# Fitting a minibinder to a bacterial ferredoxin

A tryptophan sits between a proline and a histidine in a loop of our target, the ferredoxin subunit of nitrite reductase and ring-hydroxylating dioxygenase from Alphaproteobacteria. That loop and the neighboring strands formed the site for a 65-residue minibinder. All structures and outcomes here were computed, not measured in an experiment.

Target sequence: MPEKLLCAAADLSDTTARIFEVEGVEIGVIRHNDTVVAYRNICPHQGGPVCEGLKMPRVCDELDEQKRSVRQSFDTTEMHFVCPWHGWEFKIETGEAIGDPKIRLSRYKVIERDAQIYVEV

Starting binder: MSEKLKKLIAKLKTYIKIYKNMVAYFNDAVSSGRPGFNAPIYKSKVDLMRDGVIDIAEEVIKEAQ

Here is the predicted structure of the unmutated complex.
């Protein structure tokens, strides 16, 4: 599979995805828990620029004895893209849509070698 | 300082970092006029994170007593 050089590894952060145009396709690339993930910058809902969206942790409901939500907390080990158009959320680690794991972002293989980031297209 | 308190403080630091990043993102998105940007949806998520910061801060205060 041909590899396309995107950037130096130092150019990536864990808070903002970088958007690259590779062969007519926009690919969002972000560091997550010391790994690099890459997804097509297209929300499967209606095509919004999902990788440019807000990154937030998973929201957890805390329940009382009657199974009613009494407060919300966050699991900061699971970060989500939030699509800027309609607020659909996707796990950054896997690309899976929250609430429907059959819906996923289109993922690309990333190679980190010699402090450089490549993607297989 | 108790181990529970140390863990709560570390959690509070993480929440504050995330909240600050979310606020910065929101402010930039509003000021840049991004096409299709849904400000009300994003504002509600930023506010939810703010509430989380407050909740952890209150737990830290309670544990420190």
């Amino acid at each position: 599979m041909p590899e396309k050089l995107l950037c130096a590894a130092a150019d990536l952060s864990d808070t903002t995805a970088r958007i690259f145009e590779v062969e007519g396709v926009e690919i969002g690339v972000i560091r997550h828990n010391d790994t690099v993930v890459a997804y097509r910058n297209i929300c499967p809902h209606q095509g919004g620029p999902v990788c440019e969206g807000l990154k937030m942790p998973r929201v957890c409901d805390e329940l009382d004895e009657q199974k009613r939500s009494v407060r919300q907390s966050f699991d900061t080990t699971e970060m989500h893209f939030v699509c800027p158009w309609h607020g659909w959320e996707f796990k950054i680690e896997t690309g899976e849509a929250i609430g429907d794991p059959k819906i996923r972002l289109s993922r690309y293989k990333v190679i980190e070698r010699d402090a450089q980031i490549y993607v297989e297209v | 300082m108790s181990e529970k308190l140390k863990k709560l403080i570390a959690k509070l630091k993480t929440y504050i970092k995330i909240y600050k990043n979310m606020v910065a993102y929101f402010n930039d998105a509003v000021s840049s006029g991004r096409p299709g940007f849904n400000a009300p949806i994003y504002k509600s998520k930023v506010d939810l994170m703010r509430d989380g910061v407050i909740d952890i801060a209150e737990e830290v205060i309670k544990e420190a007593q």

In the starting model, the binder's first helix laid Y15, I18, M22 and Y25 across the target, from F74 to E52. A connecting loop met the target's P84 and W85, and the second helix contributed I41, Y42, K45, L48 and M49. Each candidate was built from, and compared with, the best design so far: the template.

## 1. Y15->L + N21->F + K45->V

The prediction flagged this candidate as probably far looser than the template. The binder's Y15 had hydrogen-bonded to the backbone of target F74, and K45 had formed a salt bridge with target E89, while N21 only grazed the surface. Leucine and valine can make neither bond, which may explain the drop, but no reliable pose emerged to show it.

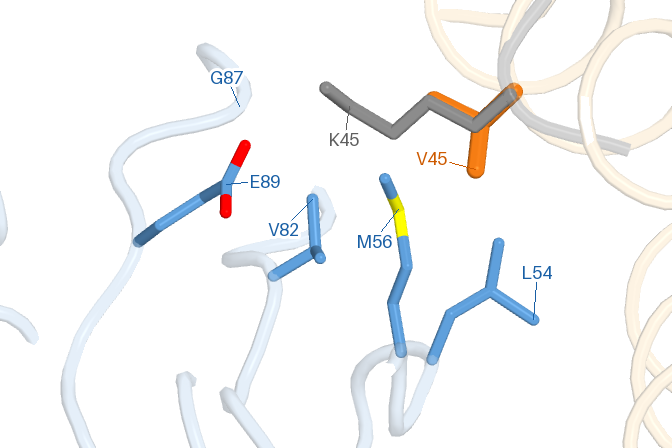
K45->V near target L54, M56, V82 and E89, with the old side chain gray, the new one orange and target residues blue. Throughout, dashed lines are the polar contacts of just the one model drawn; the discussion ignores those that don't recur across predictions.

## 2. K7->E + D28->E + N38->F

These mutations were predicted to improve binding, and all entered the template. Binder positions 7 and 28 had no lasting target contact. In the loop, F38 kept the backbone hydrogen bond to target P84 but lost asparagine's bond to target W85. The contacts did not explain the gain.

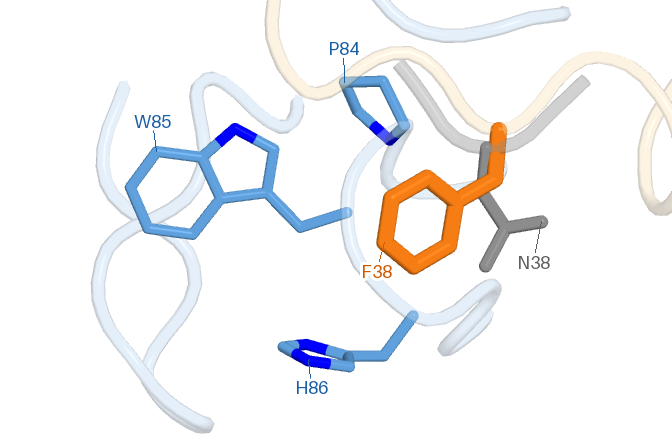
N38->F beside target P84, W85 and H86.

## 3. I18->A + M22->Y + R34->N

This set was predicted to weaken binding greatly. The binder's I18 had rested against target P57 and T76, and M22 against target L54 and M56, while R34 was peripheral. Shrinking one hydrophobic side chain and enlarging its neighbor may have spoiled the fit, though the new pose was too uncertain to read.

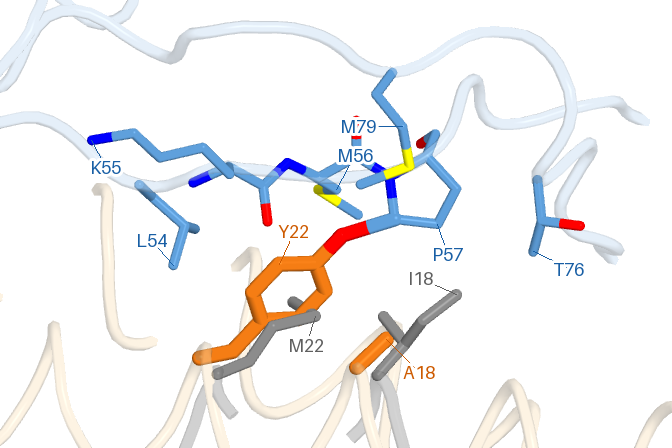
M22->Y and I18->A near target L54, M56, P57 and T76.

## 4. Y42->L + L48->F + M49->E

For this binder, the combination was expected to hinder binding severely. On the second helix, Y42 had bonded to the target's backbone, while L48 and M49 flanked target F74. Extra bulk or a charge in that greasy patch could be costly, but there was no dependable pose, and no single mutation could be blamed.

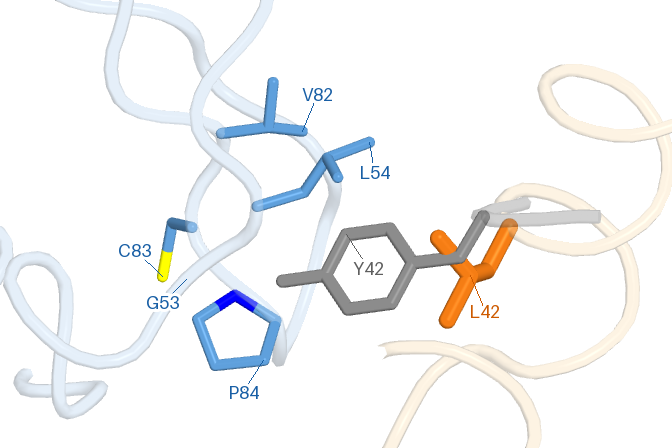
Y42->L near target L54, V82 and P84.

## 5. M22->Y + Y25->T + F38->W

This candidate was modelled as probably much looser than the template. The binder's Y22 added contact with target P57, and W38 with target H86, but the short T25 lost both the packing and the backbone hydrogen bond at target E52. That loss may have outweighed the additions.

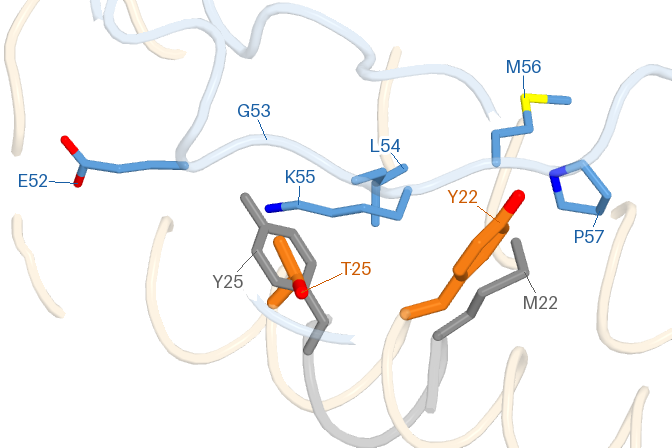
M22->Y and Y25->T along target E52 through P57.

## 6. Y42->L

On its own, Y42->L was predicted to improve binding, and it was carried forward. The tyrosine had hydrogen-bonded to the backbones of target L54 and V82, whereas leucine only brushed target L54 and P84. The binder's F37 also reached target P49. Perhaps a smaller side chain let the partners settle together more comfortably. The result also cast suspicion on the other mutations in candidate 4.

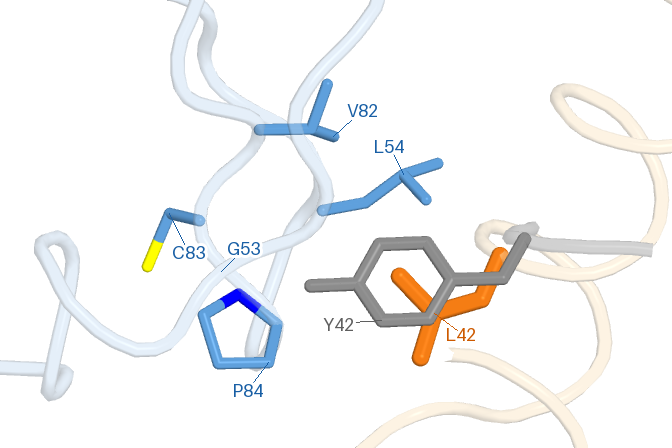
Y42->L among target G53, L54, V82, C83 and P84.

## 7. M22->K

M22->K sharply weakened predicted binding. Lysine stayed against target L54 and bonded to the backbone of target K55, but left target M56. The binder's T14 and Y15 also lost touch with target T76. A plausible cause was the cost of burying a positive charge, particularly beside another lysine.

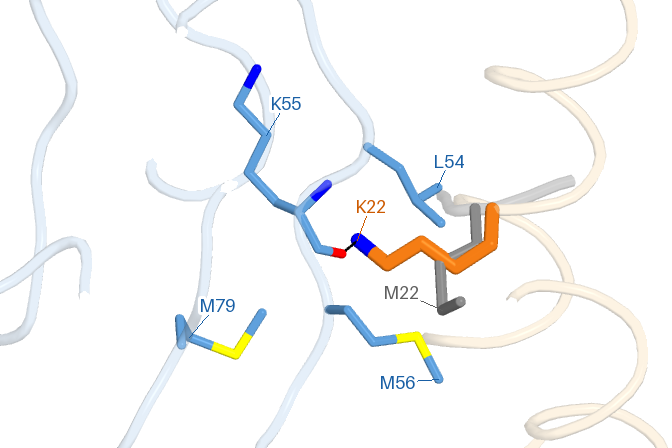
M22->K near target L54, K55, M56 and M79.

## 8. M1->P

For this binder, M1->P was computed to be binding-neutral, and the template stayed as it was. Neither residue at the binder's tip held any steady contact with the target.

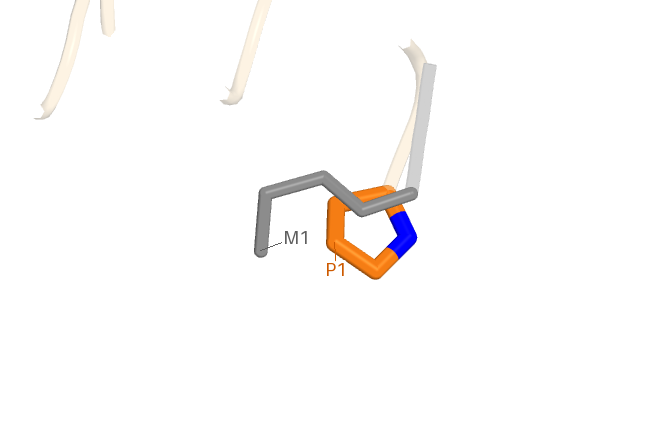
M1->P, with no target residue close enough to draw.

## 9. R34->H + I41->V + K45->I

The prediction flagged this candidate as probably far looser than the template. There, the binder's R34 and K45 had formed salt bridges with target E52 and E89, respectively, and I41 had leaned on target H86. Removing those positive charges was a likely cause, although the candidate could not be placed reliably.

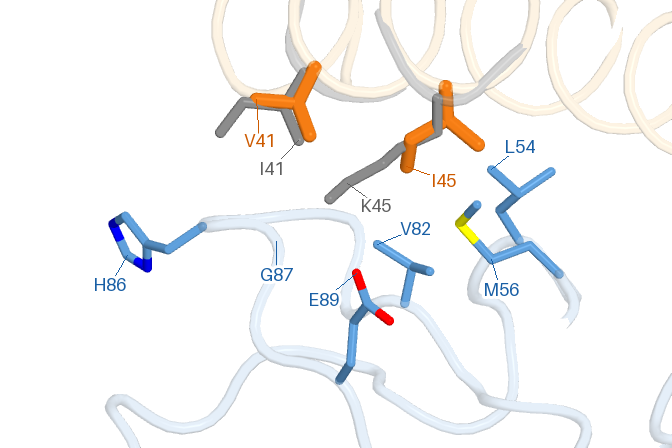
K45->I and I41->V, laid onto the earlier design's pose, near target M56, H86 and E89.

## 10. I56->M

I56->M was expected to make no difference to binding and was not kept. This position on the binder's second helix had no persistent target contact with either side chain.

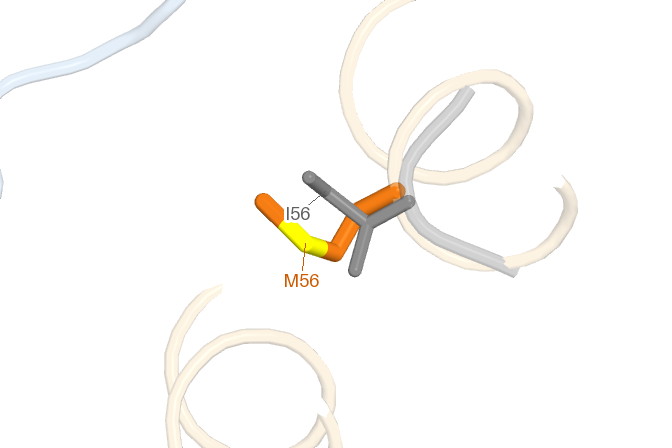
The binder's I56->M, with no target residue near enough to show.

## 11. M22->K + Y25->I + G36->V

Together, these mutations greatly weakened modelled binding, leaving no trustworthy pose. The binder's Y25 had covered target E52 through L54, and G36 had skimmed target P84 and W85. M22->K had already been damaging alone, so the part played by the other two remained unclear.

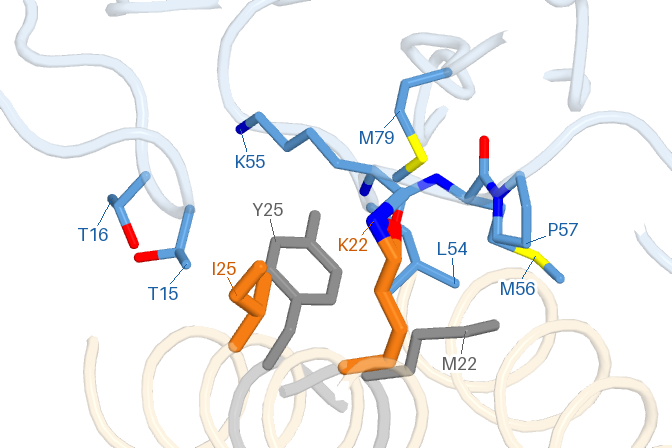
Y25->I and M22->K near target L54, K55, M56 and P57.

## 12. N21->S + Y25->W + F37->R

For this binder, the set was predicted to hinder binding. Its S21 still met target T15, W25 bonded to the backbones of target E52 and G53, and R37 bonded to that of target P84. However, F37's contact with target P49 disappeared, as did I41's with target H86. The added hydrogen bonds apparently did not compensate.

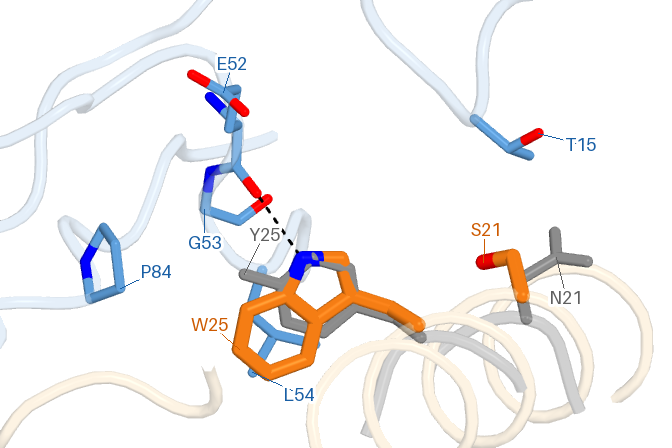
Y25->W and N21->S near target T15, E52, G53 and P84.

## 13. F38->I

The F38->I candidate was predicted to be looser than the template. Isoleucine retained the backbone bond to target P84 and nestled against target W85 and H86. Meanwhile, the binder's I41 lost target H86, F37 lost target P49, and R34 lost its salt bridge, suggesting that a local gain had unsettled the neighbors.

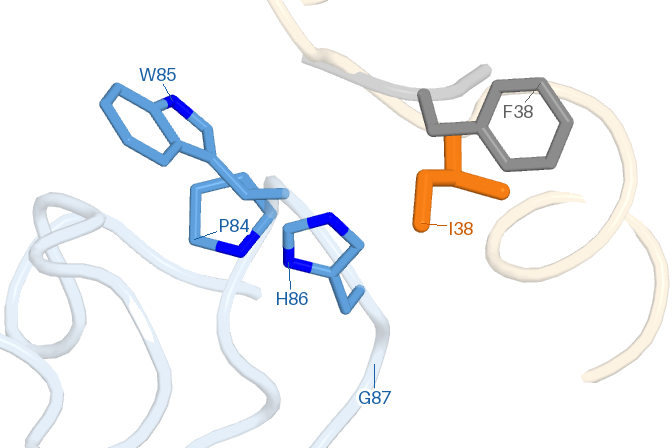
F38->I beside target P84 through G87.

## 14. Y25->R + P35->F + L42->M

This combination was computed to impair binding. The binder's R25 kept the hydrogen bond to target E52 but covered less of the surface than tyrosine. F35 and M42 both pressed against target L54 and P84, while the binder's M22 and F37 lost contacts there. The newcomers may have competed for space already in use.

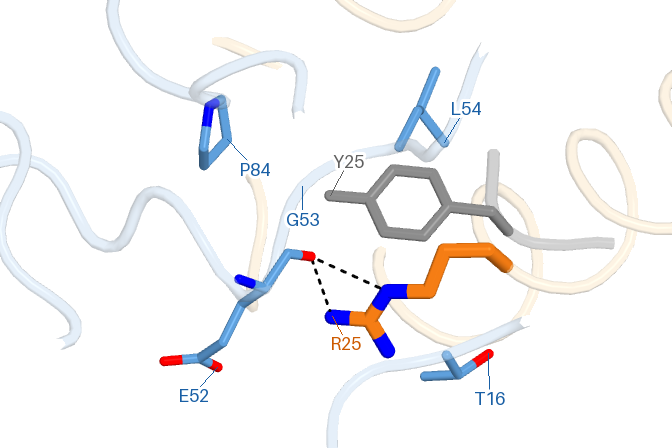
Y25->R near target E52, G53, L54 and P84.

## 15. Y15->I + I18->S + L48->V

These mutations were expected to weaken binding substantially. The binder's I15 lost the backbone bond to target F74, S18 scarcely reached target P57, and V48 kept target V59 but lost Q72 and F74. Three smaller side chains seemed to leave this end of the interface underfilled.

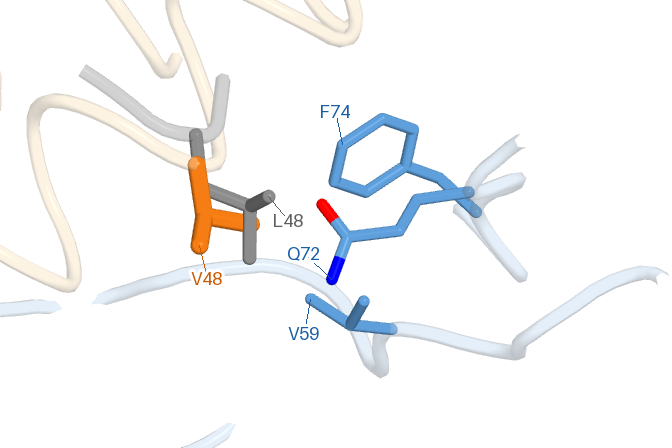
L48->V near target V59, Q72 and F74.

## 16. R34->Q + F37->Q + F38->T

For this binder, the loop mutations hindered predicted binding. Its Q34 lacked the salt bridge to target E52, and Q37 made no lasting contact. T38 touched target P84 and W85, but without the backbone hydrogen bond, so the loop was plausibly less well anchored.

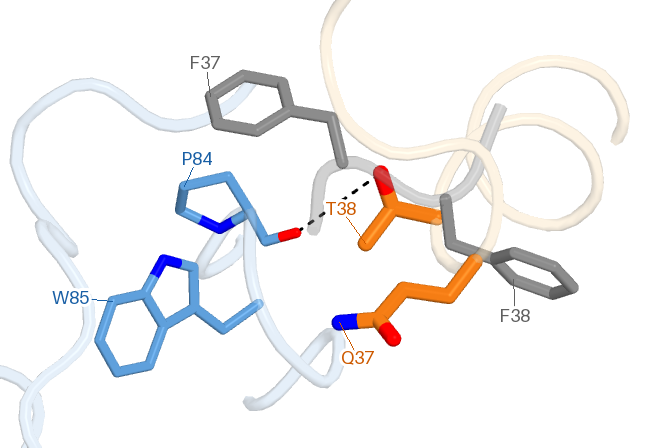
F37->Q and F38->T near target P84 and W85, with the old binder laid onto the new pose.

## 17. M22->Q

In predicted binding, M22->Q was probably indistinguishable from the template, which kept its methionine. Like lysine earlier, glutamine held target L54, left target M56 and bonded to the backbone of target K55. Such similar contacts with different outcomes suggested that lysine's charge, more than polarity itself, had been the problem.

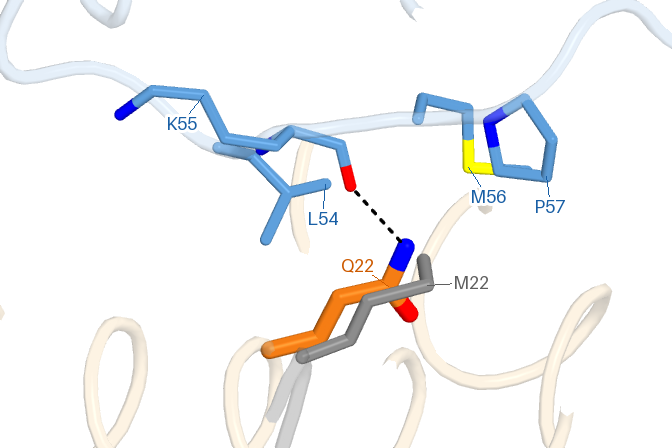
M22->Q along target L54 through P57.

## 18. N27->D + F37->V + F38->N

This set was expected to improve binding, and the candidate became the template. The binder's D27 made no steady contact, V37 only grazed the target, and the restored N38 kept the backbone bond to target P84. R34 lost its salt bridge, but the backbone of P35 bonded to target W85, and L42 settled against target L54. Smaller loop residues may have allowed closer seating, though no mutation was tested alone.

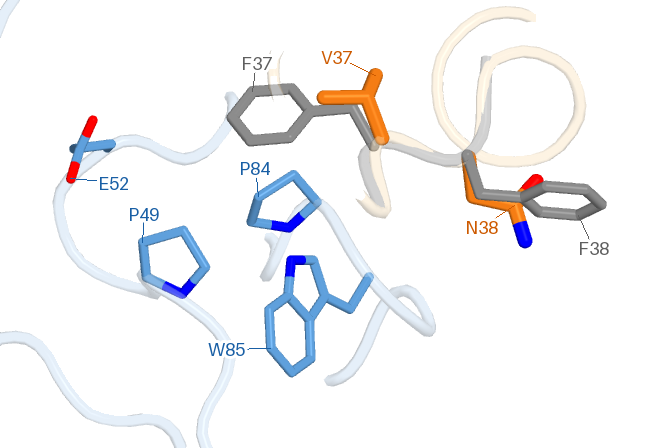
F37->V and F38->N near target P49, E52, P84 and W85.

## 19. I41->V

I41->V left predicted binding essentially unchanged and was not adopted. The shorter valine barely reached target H86, while the binder's N38 gained a hydrogen bond to the backbone of target W85, perhaps offsetting the loss.

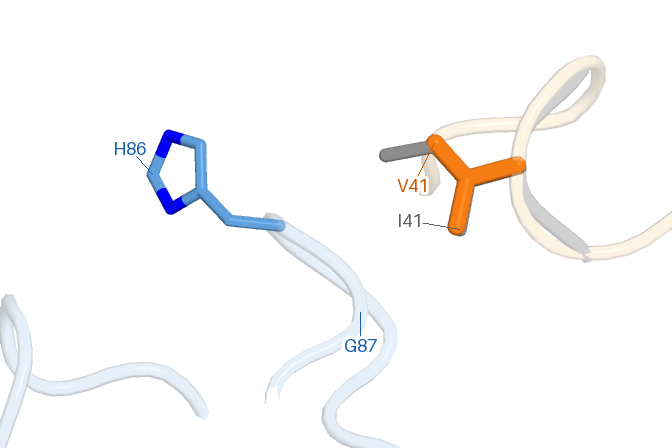
I41->V beside target H86 and G87.

## The best design

Candidate 18 was the overall best, with predicted binding far better than at the start. It carried K7->E + N27->D + D28->E + F37->V + Y42->L, with position 38 back at asparagine.

Final binder: MSEKLKELIAKLKTYIKIYKNMVAYFDEAVSSGRPGVNAPILKSKVDLMRDGVIDIAEEVIKEAQ

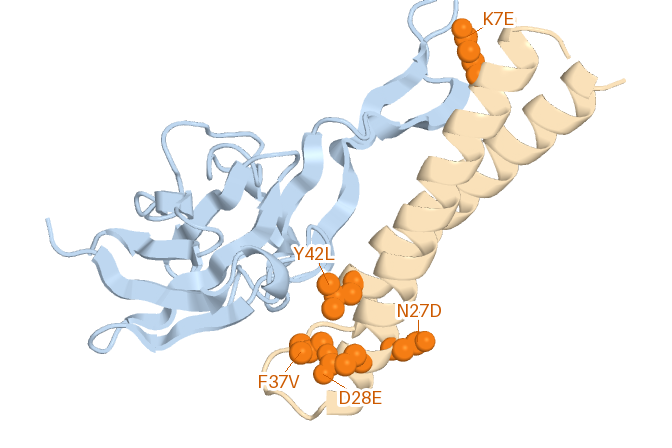
The final complex, with the target pale blue, the binder pale orange and side chains that differ from the start as orange spheres.

## What this target wants

The predictions favored hydrophobic coverage of the target's strands: binder I18 and M49 at target P57, M22 at target L54 and M56, and L48 at target V59 and F74. The binder's Y15 and Y25 combined ring packing with hydrogen bonds to the target's backbone, while its K45 and E59 paired with target E89 and R71. Of these binder positions, only 22 was changed alone, and it accepted neutral glutamine as well as methionine.

Near the target's tryptophan, the best model had backbone hydrogen bonds from binder positions 35 and 38, with modest side chains at 37 and 38. Position 41 accepted isoleucine or valine, and leucine in place of tyrosine at 42 was the only gain traced to a single mutation.

The predictions disfavored lysine at binder position 22 and isoleucine at 38, along with combinations that removed K45, replaced Y25 or thinned the packing around target P57 and F74.